# Designing an antibody Fv against a Planctomycetota Hpt domain

The target is an Hpt domain-containing protein from Planctomycetota, and the sequence used may be just one domain of it. Its site spans two helical stretches and the loop residues beside them. All structures and outcomes here come from prediction, with no affinity measured.

Target sequence: MADQSSRPGSGPIHSEFAGDPEMKELIELFLSELPQRIESINAAFRDGDAATLTRLTHQLRGASAGYGFPTLGSAAGEIEDRLRTLGKAAAPLALAKVSAEVNTLIDLCRRASAA

Starting Fv: VH: QVQLVQSGAEVKKPGASVKVSCKASGYSITDYGMSWVRQAPGQGLEWMGVIFKNGDTEYAQKLQGRVTMTTDTSTSTAYMELRSLRSDDTAVYYCARFNYYSLDVWGQGTTVTVSS VL: DIQMTQSPSSLSASVGDRVTITCRASEDISSVLSWYQQKPGKAPKLLIYAADKLQTGVPSRFSGSGSGTDFTLTISSLQPEDFATYYCQQFVSGGTFGQGTKLEIK

Predicted complex (target, then binder):
Amino acid sequence: MADQSSRPGSGPIHSEFAGDPEMKELIELFLSELPQRIESINAAFRDGDAATLTRLTHQLRGASAGYGFPTLGSAAGEIEDRLRTLGKAAAPLALAKVSAEVNTLIDLCRRASAA
Amino acid sequence: QVQLVQSGAEVKKPGASVKVSCKASGYSITDYGMSWVRQAPGQGLEWMGVIFKNGDTEYAQKLQGRVTMTTDTSTSTAYMELRSLRSDDTAVYYCARFNYYSLDVWGQGTTVTVSS
Amino acid sequence: DIQMTQSPSSLSASVGDRVTITCRASEDISSVLSWYQQKPGKAPKLLIYAADKLQTGVPSRFSGSGSGTDFTLTISSLQPEDFATYYCQQFVSGGTFGQGTKLEIK
């Protein structure tokens, strides 16, 4: 919380559908699941598990778009696209190349939850 | 207490092979990868490779074709075999647990001497 | 493979000094860099991972910084037990170590 105001784009991220009462419950559910998704993404990254990381970022990409979080969806998609371009021949150590993108995605997820 | 305990010192002739063991205790070896690092007398650390928890391996380019890394989960033991030994393979060989793109727990080292 | 160049190769300093050791990667390794301390006759010990994260049990006088190609290990107030050789390592393409920096207490 402290010092977030000193970074570009460090404030809370709100759903594009936040004003729709029919979306409120769905947005809250998505946000409630986000901490577990973050933990799973970070574990897959830490372990060099490219298949799991690809799957998790794919799922988050779709869910984020569906609940009005295009910034999260784009960040997850960037990781997914990078991993598919690296391919299966890119050994587990090559996952280190998406370290910055994983950190960005985690930061964005935290900012969405802070809303 | 997480601990890695390696097999004892080896003396080998050029052309032979050596297989160093690394027994893990205090954690499940199926949860982490294992890396091997060597250090020639008076020299720096040289990375040899890593075996990941899923069994995939990545070896240093210099050693590709001469090194094999394996694990035996039933005995909680990792192995590194180096073949076609040369005198410049004389070194202390370390196993180290791979965790989050770093090596957070190290074995005590195994001295391998290759001499004619 | 990515080459890691440490500077200086050796360093002499007094207790209480602020010491910096640098490590340069031949290509961008993001923040995927670790620092190790090795005392004579002992296995290396992890100090810093992910460029700036302090390993559990390591004194807070140790810190790391940097991203991309240029990284720094800092000891804010040198202690007698910090006499050792320090290595950086990347795990982006292989697991290449720097050549080491020997720190001698004067």
């Amino acid at each position: 919380m402290a010092d977030q105001s000193s970074r570009p784009g460090s404030g809370p991220i709100h759903s594009e559908f936040a004003g729709d009462p029919e979306m409120k419950e769905l947005i809250e559910l998505f946000l409630s699941e986000l901490p577990q998704r973050i933990e799973s993404i970070n574990a897959a990254f830490r372990d060099g598990d490219a298949a799991t990381l690809t799957r998790l970022t794919h799922q988050l990409r779709g869910a984020s778009a569906g609940y009005g979080f295009p910034t999260l969806g784009s960040a997850a998609g960037e990781i997914e696209d990078r991993l598919r371009t690296l391919g299966k021949a890119a050994a587990p150590l090559a996952l280190a190349k998406v370290s910055a993108e994983v950190n960005t995605l985690i930061d964005l997820c935290r900012r969405a939850s802070a809303a | 207490q997480v601990q890695l305990v390696q097999s004892g010192a080896e003396v080998k002739k050029p052309g032979a092979s050596v297989k160093v063991s690394c027994k893990a205790s205090g954690y499940s070896i199926t949860d982490y990868g294992m890396s091997w690092v060597r250090q020639a007398p008076g020299q720096g650390l040289e990375w040899m490779g890593v075996i990941f928890k899923n069994g995939d391996t990545e070896y240093a380019q210099k050693l590709q074709g001469r090194v094999t890394m394996t694990t035996d989960t039933s005995t909680s033991t990792a192995y590194m075999e180096l073949r076609s030994l040369r005198s410049d393979d004389t070194a202390v060989y370390y196993c180290a647990r791979f965790n989050y793109y770093s090596l957070d727990v190290w074995g005590q080292g195994t001295t391998v001497t290759v001499s004619s | 493979d990515i080459q890691m160049t440490q500077s200086p190769s050796s360093l002499s300093a007094s207790v209480g000094d602020r010491v910096t050791i640098t490590c340069r990667a031949s290509e961008d390794i993001s923040s995927v860099l670790s620092w190790y301390q090795q005392k004579p006759g002992k296995a290396p010990k992890l100090l810093i991972y992910a460029a700036d994260k302090l390993q559990t049990g390591v004194p807070s006088r140790f810190s790391g910084s940097g991203s991309g190609t240029d990284f720094t290990l800092t000891i804010s107030s040198l202690q007698p037990e910090d006499f050792a050789t320090y290595y950086c390592q990347q795990f982006v393409s292989g697991g290449t170590f720097g050549q080491g920096t020997k720190l001698e207490i004067k």

Numbering is sequential along each chain. Binder residues are marked VH or VL, and unmarked residues belong to the target.

One side of the site is the helical Phe45, Arg46 and Asp47, followed by Gly48 and Asp49 in a loop. The other runs from Ala91, also in a loop, along a helix from Pro92 to Ala100. In the starting model, VH Tyr100 and VH Tyr101 meet the first stretch, VH Lys53 forms a salt bridge with Asp47, and both chains reach the second stretch.

## VH Thr57 to Ile, VL Val32 to Leu and VL Ser93 to Gly

Together, these mutations are predicted to strengthen binding over the starting design. In CDR-L1, the longer VL Leu32 keeps valine's contact with Ala96 and also reaches Ser99. VH Ile57 grazes Pro92, where threonine made no lasting contact, while VL 93 has no consistent contact in either form.

Nearby, VH Val50 gains Leu93, VH Phe52 gains Gly48 and VH Glu58 gains Pro92. Broader packing may explain the result, though no single mutation can be credited. All three carry forward.

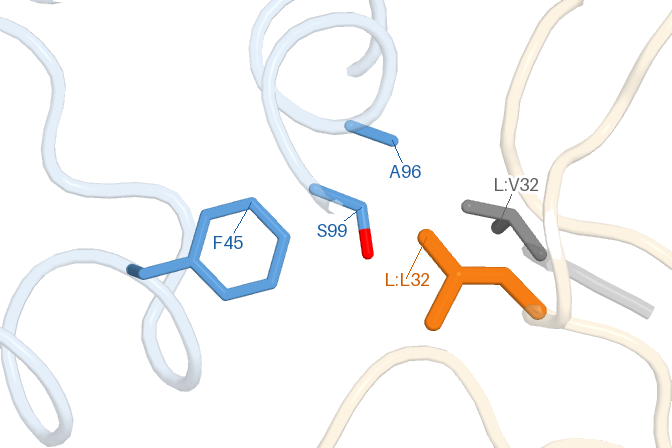
VL Val32 to Leu beside Phe45, Ala96 and Ser99, with the old side chain in gray, the new in orange and target residues in blue. In every panel, a dashed line is a polar contact in that particular model; the text follows the consensus of the predictions, so the two can differ.

## VL Phe91 to Tyr

This candidate is disfavored by the calculation relative to the best design so far. The CDR-L3 phenylalanine rests against Leu93, whereas tyrosine only brushes Ala96, and VH Val50 loses Leu93 too. The added hydroxyl probably fits poorly in these nonpolar surroundings. Phenylalanine stays.

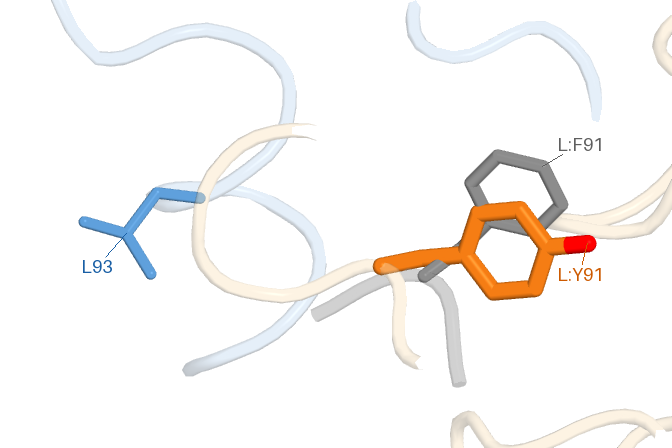
VL Phe91 to Tyr, shown with Leu93.

## VH Phe52 to Leu

Predicted affinity is higher with leucine at this CDR-H2 position. It keeps the ring's contacts with Gly48 and Leu93 but gives up Pro92, and VH Tyr101 loses Leu93. These losses do not explain the gain, although a smaller hydrophobic side chain may fit more comfortably. The candidate becomes the best design so far.

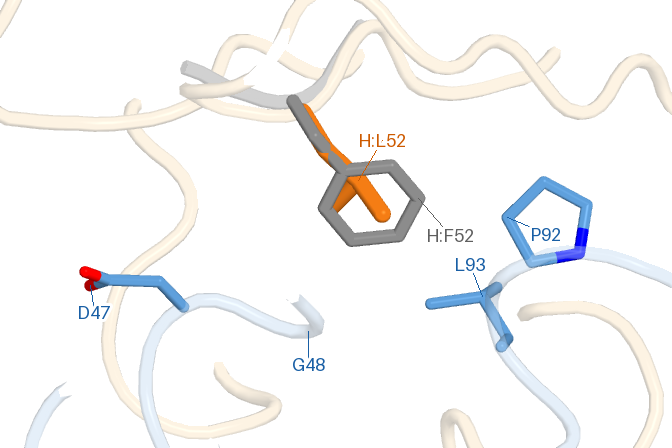
VH Phe52 to Leu among Asp47, Gly48, Pro92 and Leu93.

## VH Tyr101 to Asn

The mutation is predicted to destabilize the complex severely. This CDR-H3 tyrosine hydrogen-bonds to the Phe45 backbone and lies against Phe45 and Ala96, linking both sides of the site. With asparagine, the Fv cannot be placed reliably. A short amide presumably lacks the necessary reach and nonpolar surface, and tyrosine is retained.

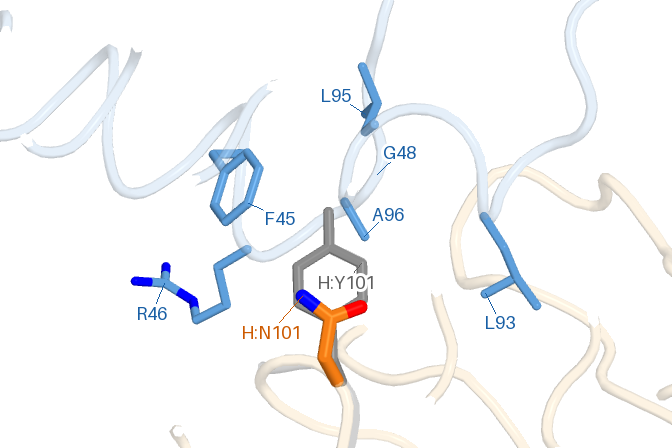
VH Tyr101 to Asn, with Phe45, Arg46, Gly48, Leu93, Leu95 and Ala96.

## VH Ile57 to Val

Predicted affinity is much lower. Isoleucine makes only glancing contact with Pro92, yet removing one methyl group leaves the binding mode uncertain. The contacts do not account for so large an effect, especially as the starting design docks with threonine here. Isoleucine stays.

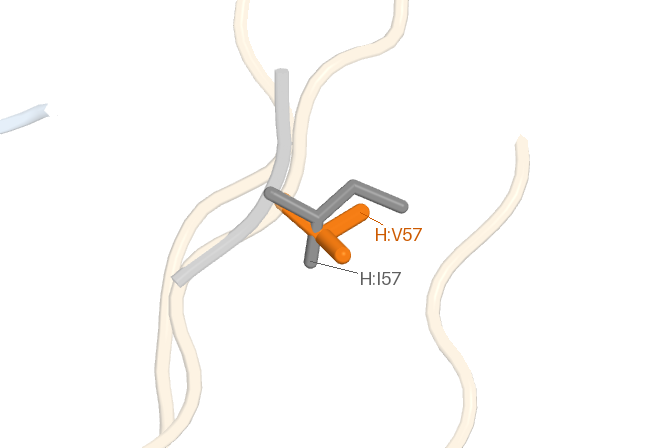
VH Ile57 to Val laid onto the earlier design's pose, with no target residue near enough to draw.

## VH Phe98 to Arg

The calculation strongly disfavors this candidate. The CDR-H3 phenylalanine sits against Leu93, and with arginine no dependable arrangement of the complex emerges. Burying a charge beside a leucine is likely costly, as may be losing the ring. The mutation is dropped.

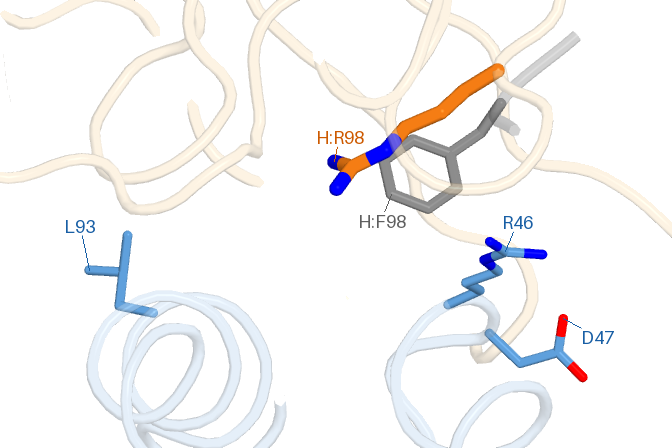
VH Phe98 to Arg near Arg46, Asp47 and Leu93.

## VH Tyr100 to Ala, VL Leu32 to Gly and VL Phe91 to Val

This combination is predicted to weaken binding greatly. VH Ala100 still meets Arg46 but loses Phe45. VL Gly32 only skims Ala96 and Ser99, and VL Val91 trades firm contact with Leu93 for slight contact with Leu93 and Ala96. Smaller side chains probably leave both sides underpacked, but their individual costs cannot be separated. None is kept.

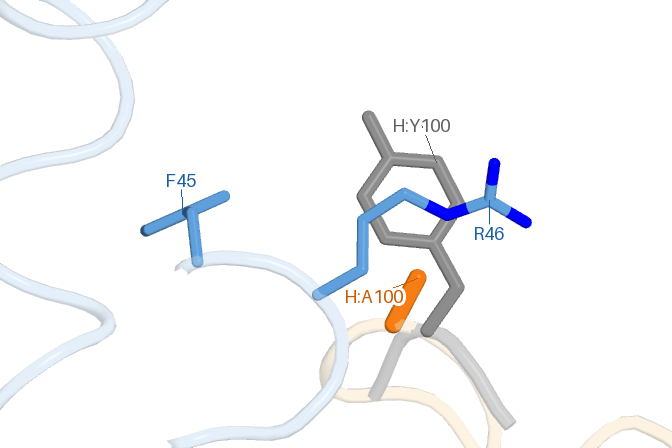
VH Tyr100 to Ala beside Phe45 and Arg46.

## VH Lys53 to Tyr, VH Glu58 to Ile and VH Tyr100 to Ser

These mutations are predicted to be highly deleterious, and the model settles on no trustworthy pose. Tyrosine cannot reproduce the salt bridge from VH Lys53 to Asp47. Isoleucine's side chain cannot hydrogen-bond, whereas VH Glu58 bonds to the Leu93 backbone while lying along Ala91, Pro92 and Leu93. Serine removes the ring that covers Phe45 and Arg46. Any of these losses could matter, and the candidate is discarded.

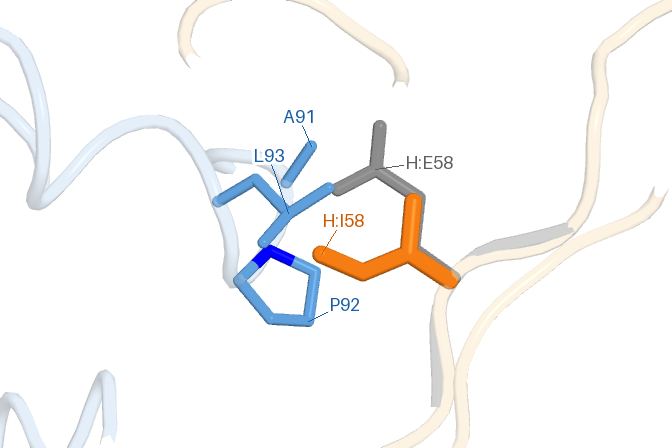
VH Glu58 to Ile laid onto the earlier design's pose, with Ala91, Pro92 and Leu93.

## VH Asn99 to Phe

Phenylalanine is predicted to stabilize the complex. Asparagine at this CDR-H3 position has no persistent target contact, but the ring lies against Arg46, and neighboring VH Tyr100 gains a backbone-to-backbone hydrogen bond with that residue. Aromatic rings pair well with arginine's long chain and flat charged group, and this contact may help seat the loop. The mutation carries forward.

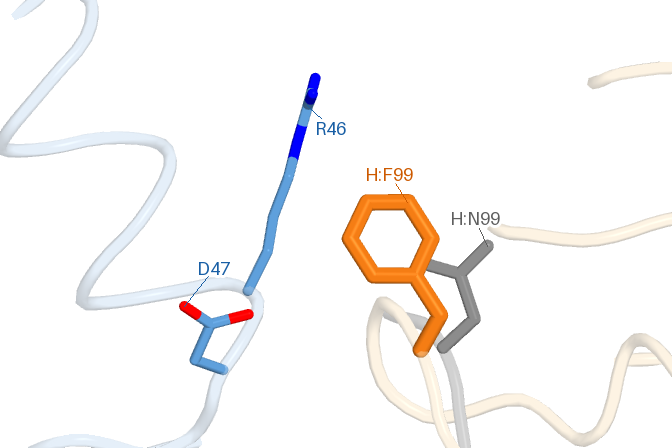
VH Asn99 to Phe next to Arg46 and Asp47.

## VH Lys53 to Pro, VH Asn54 to Gly and VH Tyr100 to His

Predicted affinity is lower than for the best design so far. VH Pro53 touches Asp47 but cannot form the salt bridge, and VH Gly54 loses asparagine's faint contacts with Gly48 and Asp49. VH His100 remains against Arg46 but gives up Phe45 and the backbone hydrogen bond.

New contacts from VH Leu52 to Pro92 and Leu93, and from VH Tyr101 to Arg46, apparently do not compensate. The set is dropped without a single cause identified.

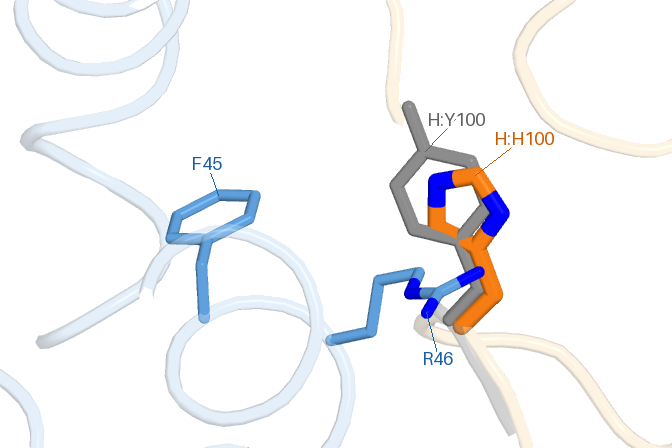
VH Tyr100 to His, shown with Phe45 and Arg46.

## VH Phe99 to Tyr

This mutation is predicted to be neutral. Either ring rests on Arg46, suggesting that the aromatic surface matters and the hydroxyl adds little. Phenylalanine remains.

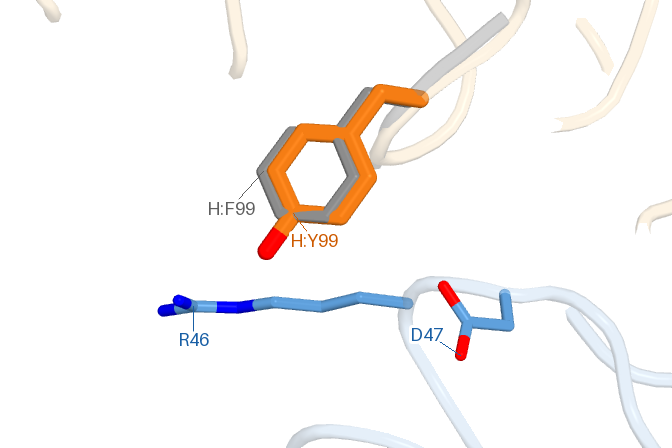
VH Phe99 to Tyr beside Arg46 and Asp47.

## VH Phe98 to Ile

Isoleucine is predicted to weaken binding sharply. It fails to hold the contact with Leu93, and VH Tyr100 loses its backbone bond to Arg46, although VH Leu52 picks up Pro92. Alongside the arginine result, this suggests that the position needs the ring's size and shape as well as its hydrophobicity. Phenylalanine stays.

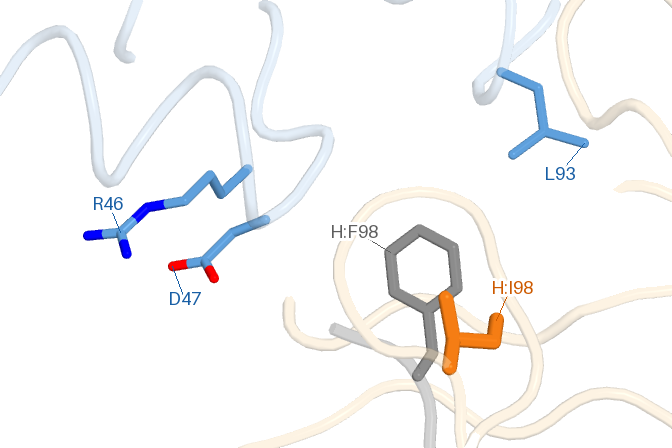
VH Phe98 to Ile near Arg46, Asp47 and Leu93.

## VH Phe99 to Tyr, VL Ser31 to Asp and VL Leu32 to Val

Predicted affinity is essentially unchanged. VH Tyr99 again meets Arg46. VL Asp31 hydrogen-bonds to Ser99 and Asn103, where serine had no regular partner, while VL Val32 keeps Ala96 but loses Ser99. VH Tyr101 regains Leu93. The gains and the loss may cancel, or each may be small. The candidate is not adopted.

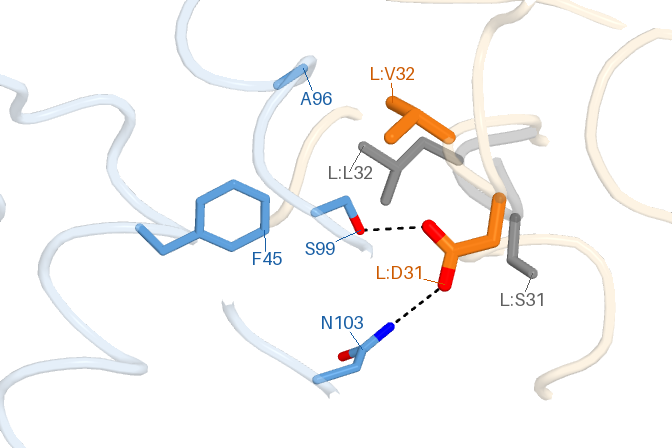
VL Leu32 to Val and VL Ser31 to Asp, with Phe45, Ala96, Ser99 and Asn103.

## VL Val92 to Ser

The calculation has no real preference here. The CDR-L3 valine lies against Ala96 and Lys97, while serine lightly touches these plus Leu93 and Ala94. VL Leu32 gains Phe45, perhaps offsetting the looser fit. The position appears to tolerate a small polar residue, but valine is kept.

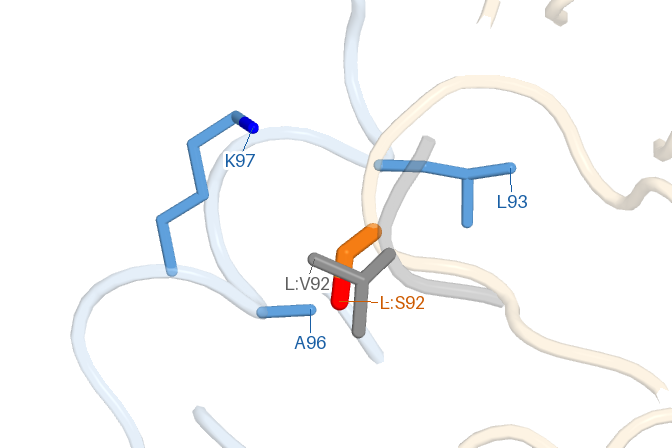
VL Val92 to Ser among Leu93, Ala96 and Lys97.

## VH Tyr101 to Ser, VL Phe91 to Ala and VL Val92 to Ile

The three are predicted to be very deleterious, leaving no credible docked model. They remove the VH tyrosine that links Phe45 with Ala96 and the VL ring against Leu93, and add bulk beside Ala96 and Lys97. Earlier single mutations make the two lost rings the likelier causes, though nothing isolates the isoleucine. None carries forward.

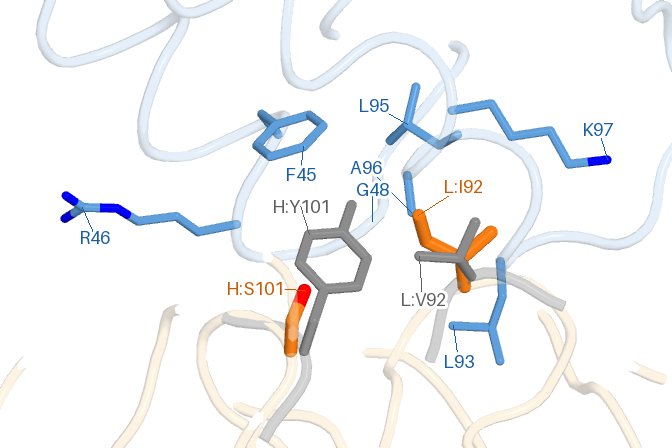
VH Tyr101 to Ser and VL Val92 to Ile laid onto the earlier design's pose, with Phe45, Arg46, Gly48, Leu93, Leu95, Ala96 and Lys97.

## The resulting design

The best design overall combines VH Phe52 to Leu, VH Thr57 to Ile, VH Asn99 to Phe, VL Val32 to Leu and VL Ser93 to Gly. Its predicted affinity is much higher than at the start, with moderate confidence in the modelled interface.

Final Fv: VH: QVQLVQSGAEVKKPGASVKVSCKASGYSITDYGMSWVRQAPGQGLEWMGVILKNGDIEYAQKLQGRVTMTTDTSTSTAYMELRSLRSDDTAVYYCARFFYYSLDVWGQGTTVTVSS VL: DIQMTQSPSSLSASVGDRVTITCRASEDISSLLSWYQQKPGKAPKLLIYAADKLQTGVPSRFSGSGSGTDFTLTISSLQPEDFATYYCQQFVGGGTFGQGTKLEIK

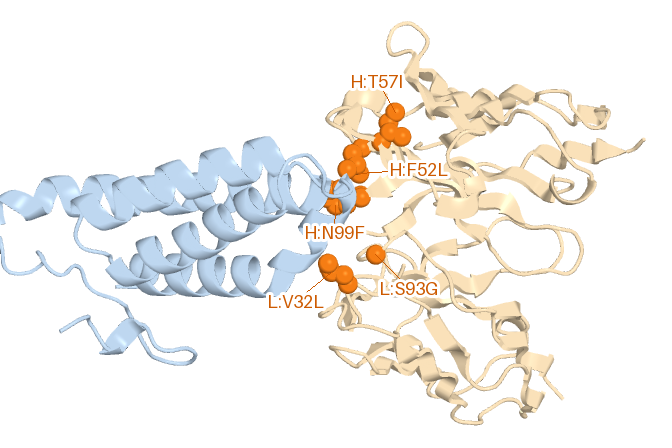
The final complex, with the target in pale blue, the binder in pale orange and side chains that differ from the start as orange spheres.

## What the target wants from a binder

The predictions favor a nonpolar enclosure for Leu93, built from VH Trp47, VH Val50, VH Phe98 and VL Phe91. They also favor aromatic residues along CDR-H3: phenylalanine or tyrosine at VH 99 against Arg46, and tyrosine at VH 101 spanning Phe45 and Ala96. Leucine is preferred to phenylalanine at VH 52, and isoleucine to valine at VH 57, for reasons the contacts leave unclear.

VH Tyr100, the VH Lys53 salt bridge and the VH Glu58 hydrogen bond look worth preserving, though they are changed only in combinations. There appears to be more freedom at VL 92, and at VL 31 and VL 32 when changed together.

The calculations argue against adding charge or a hydroxyl to the positions facing Leu93, and against replacing the rings at VH 98, VH 101 and VL 91 with smaller side chains.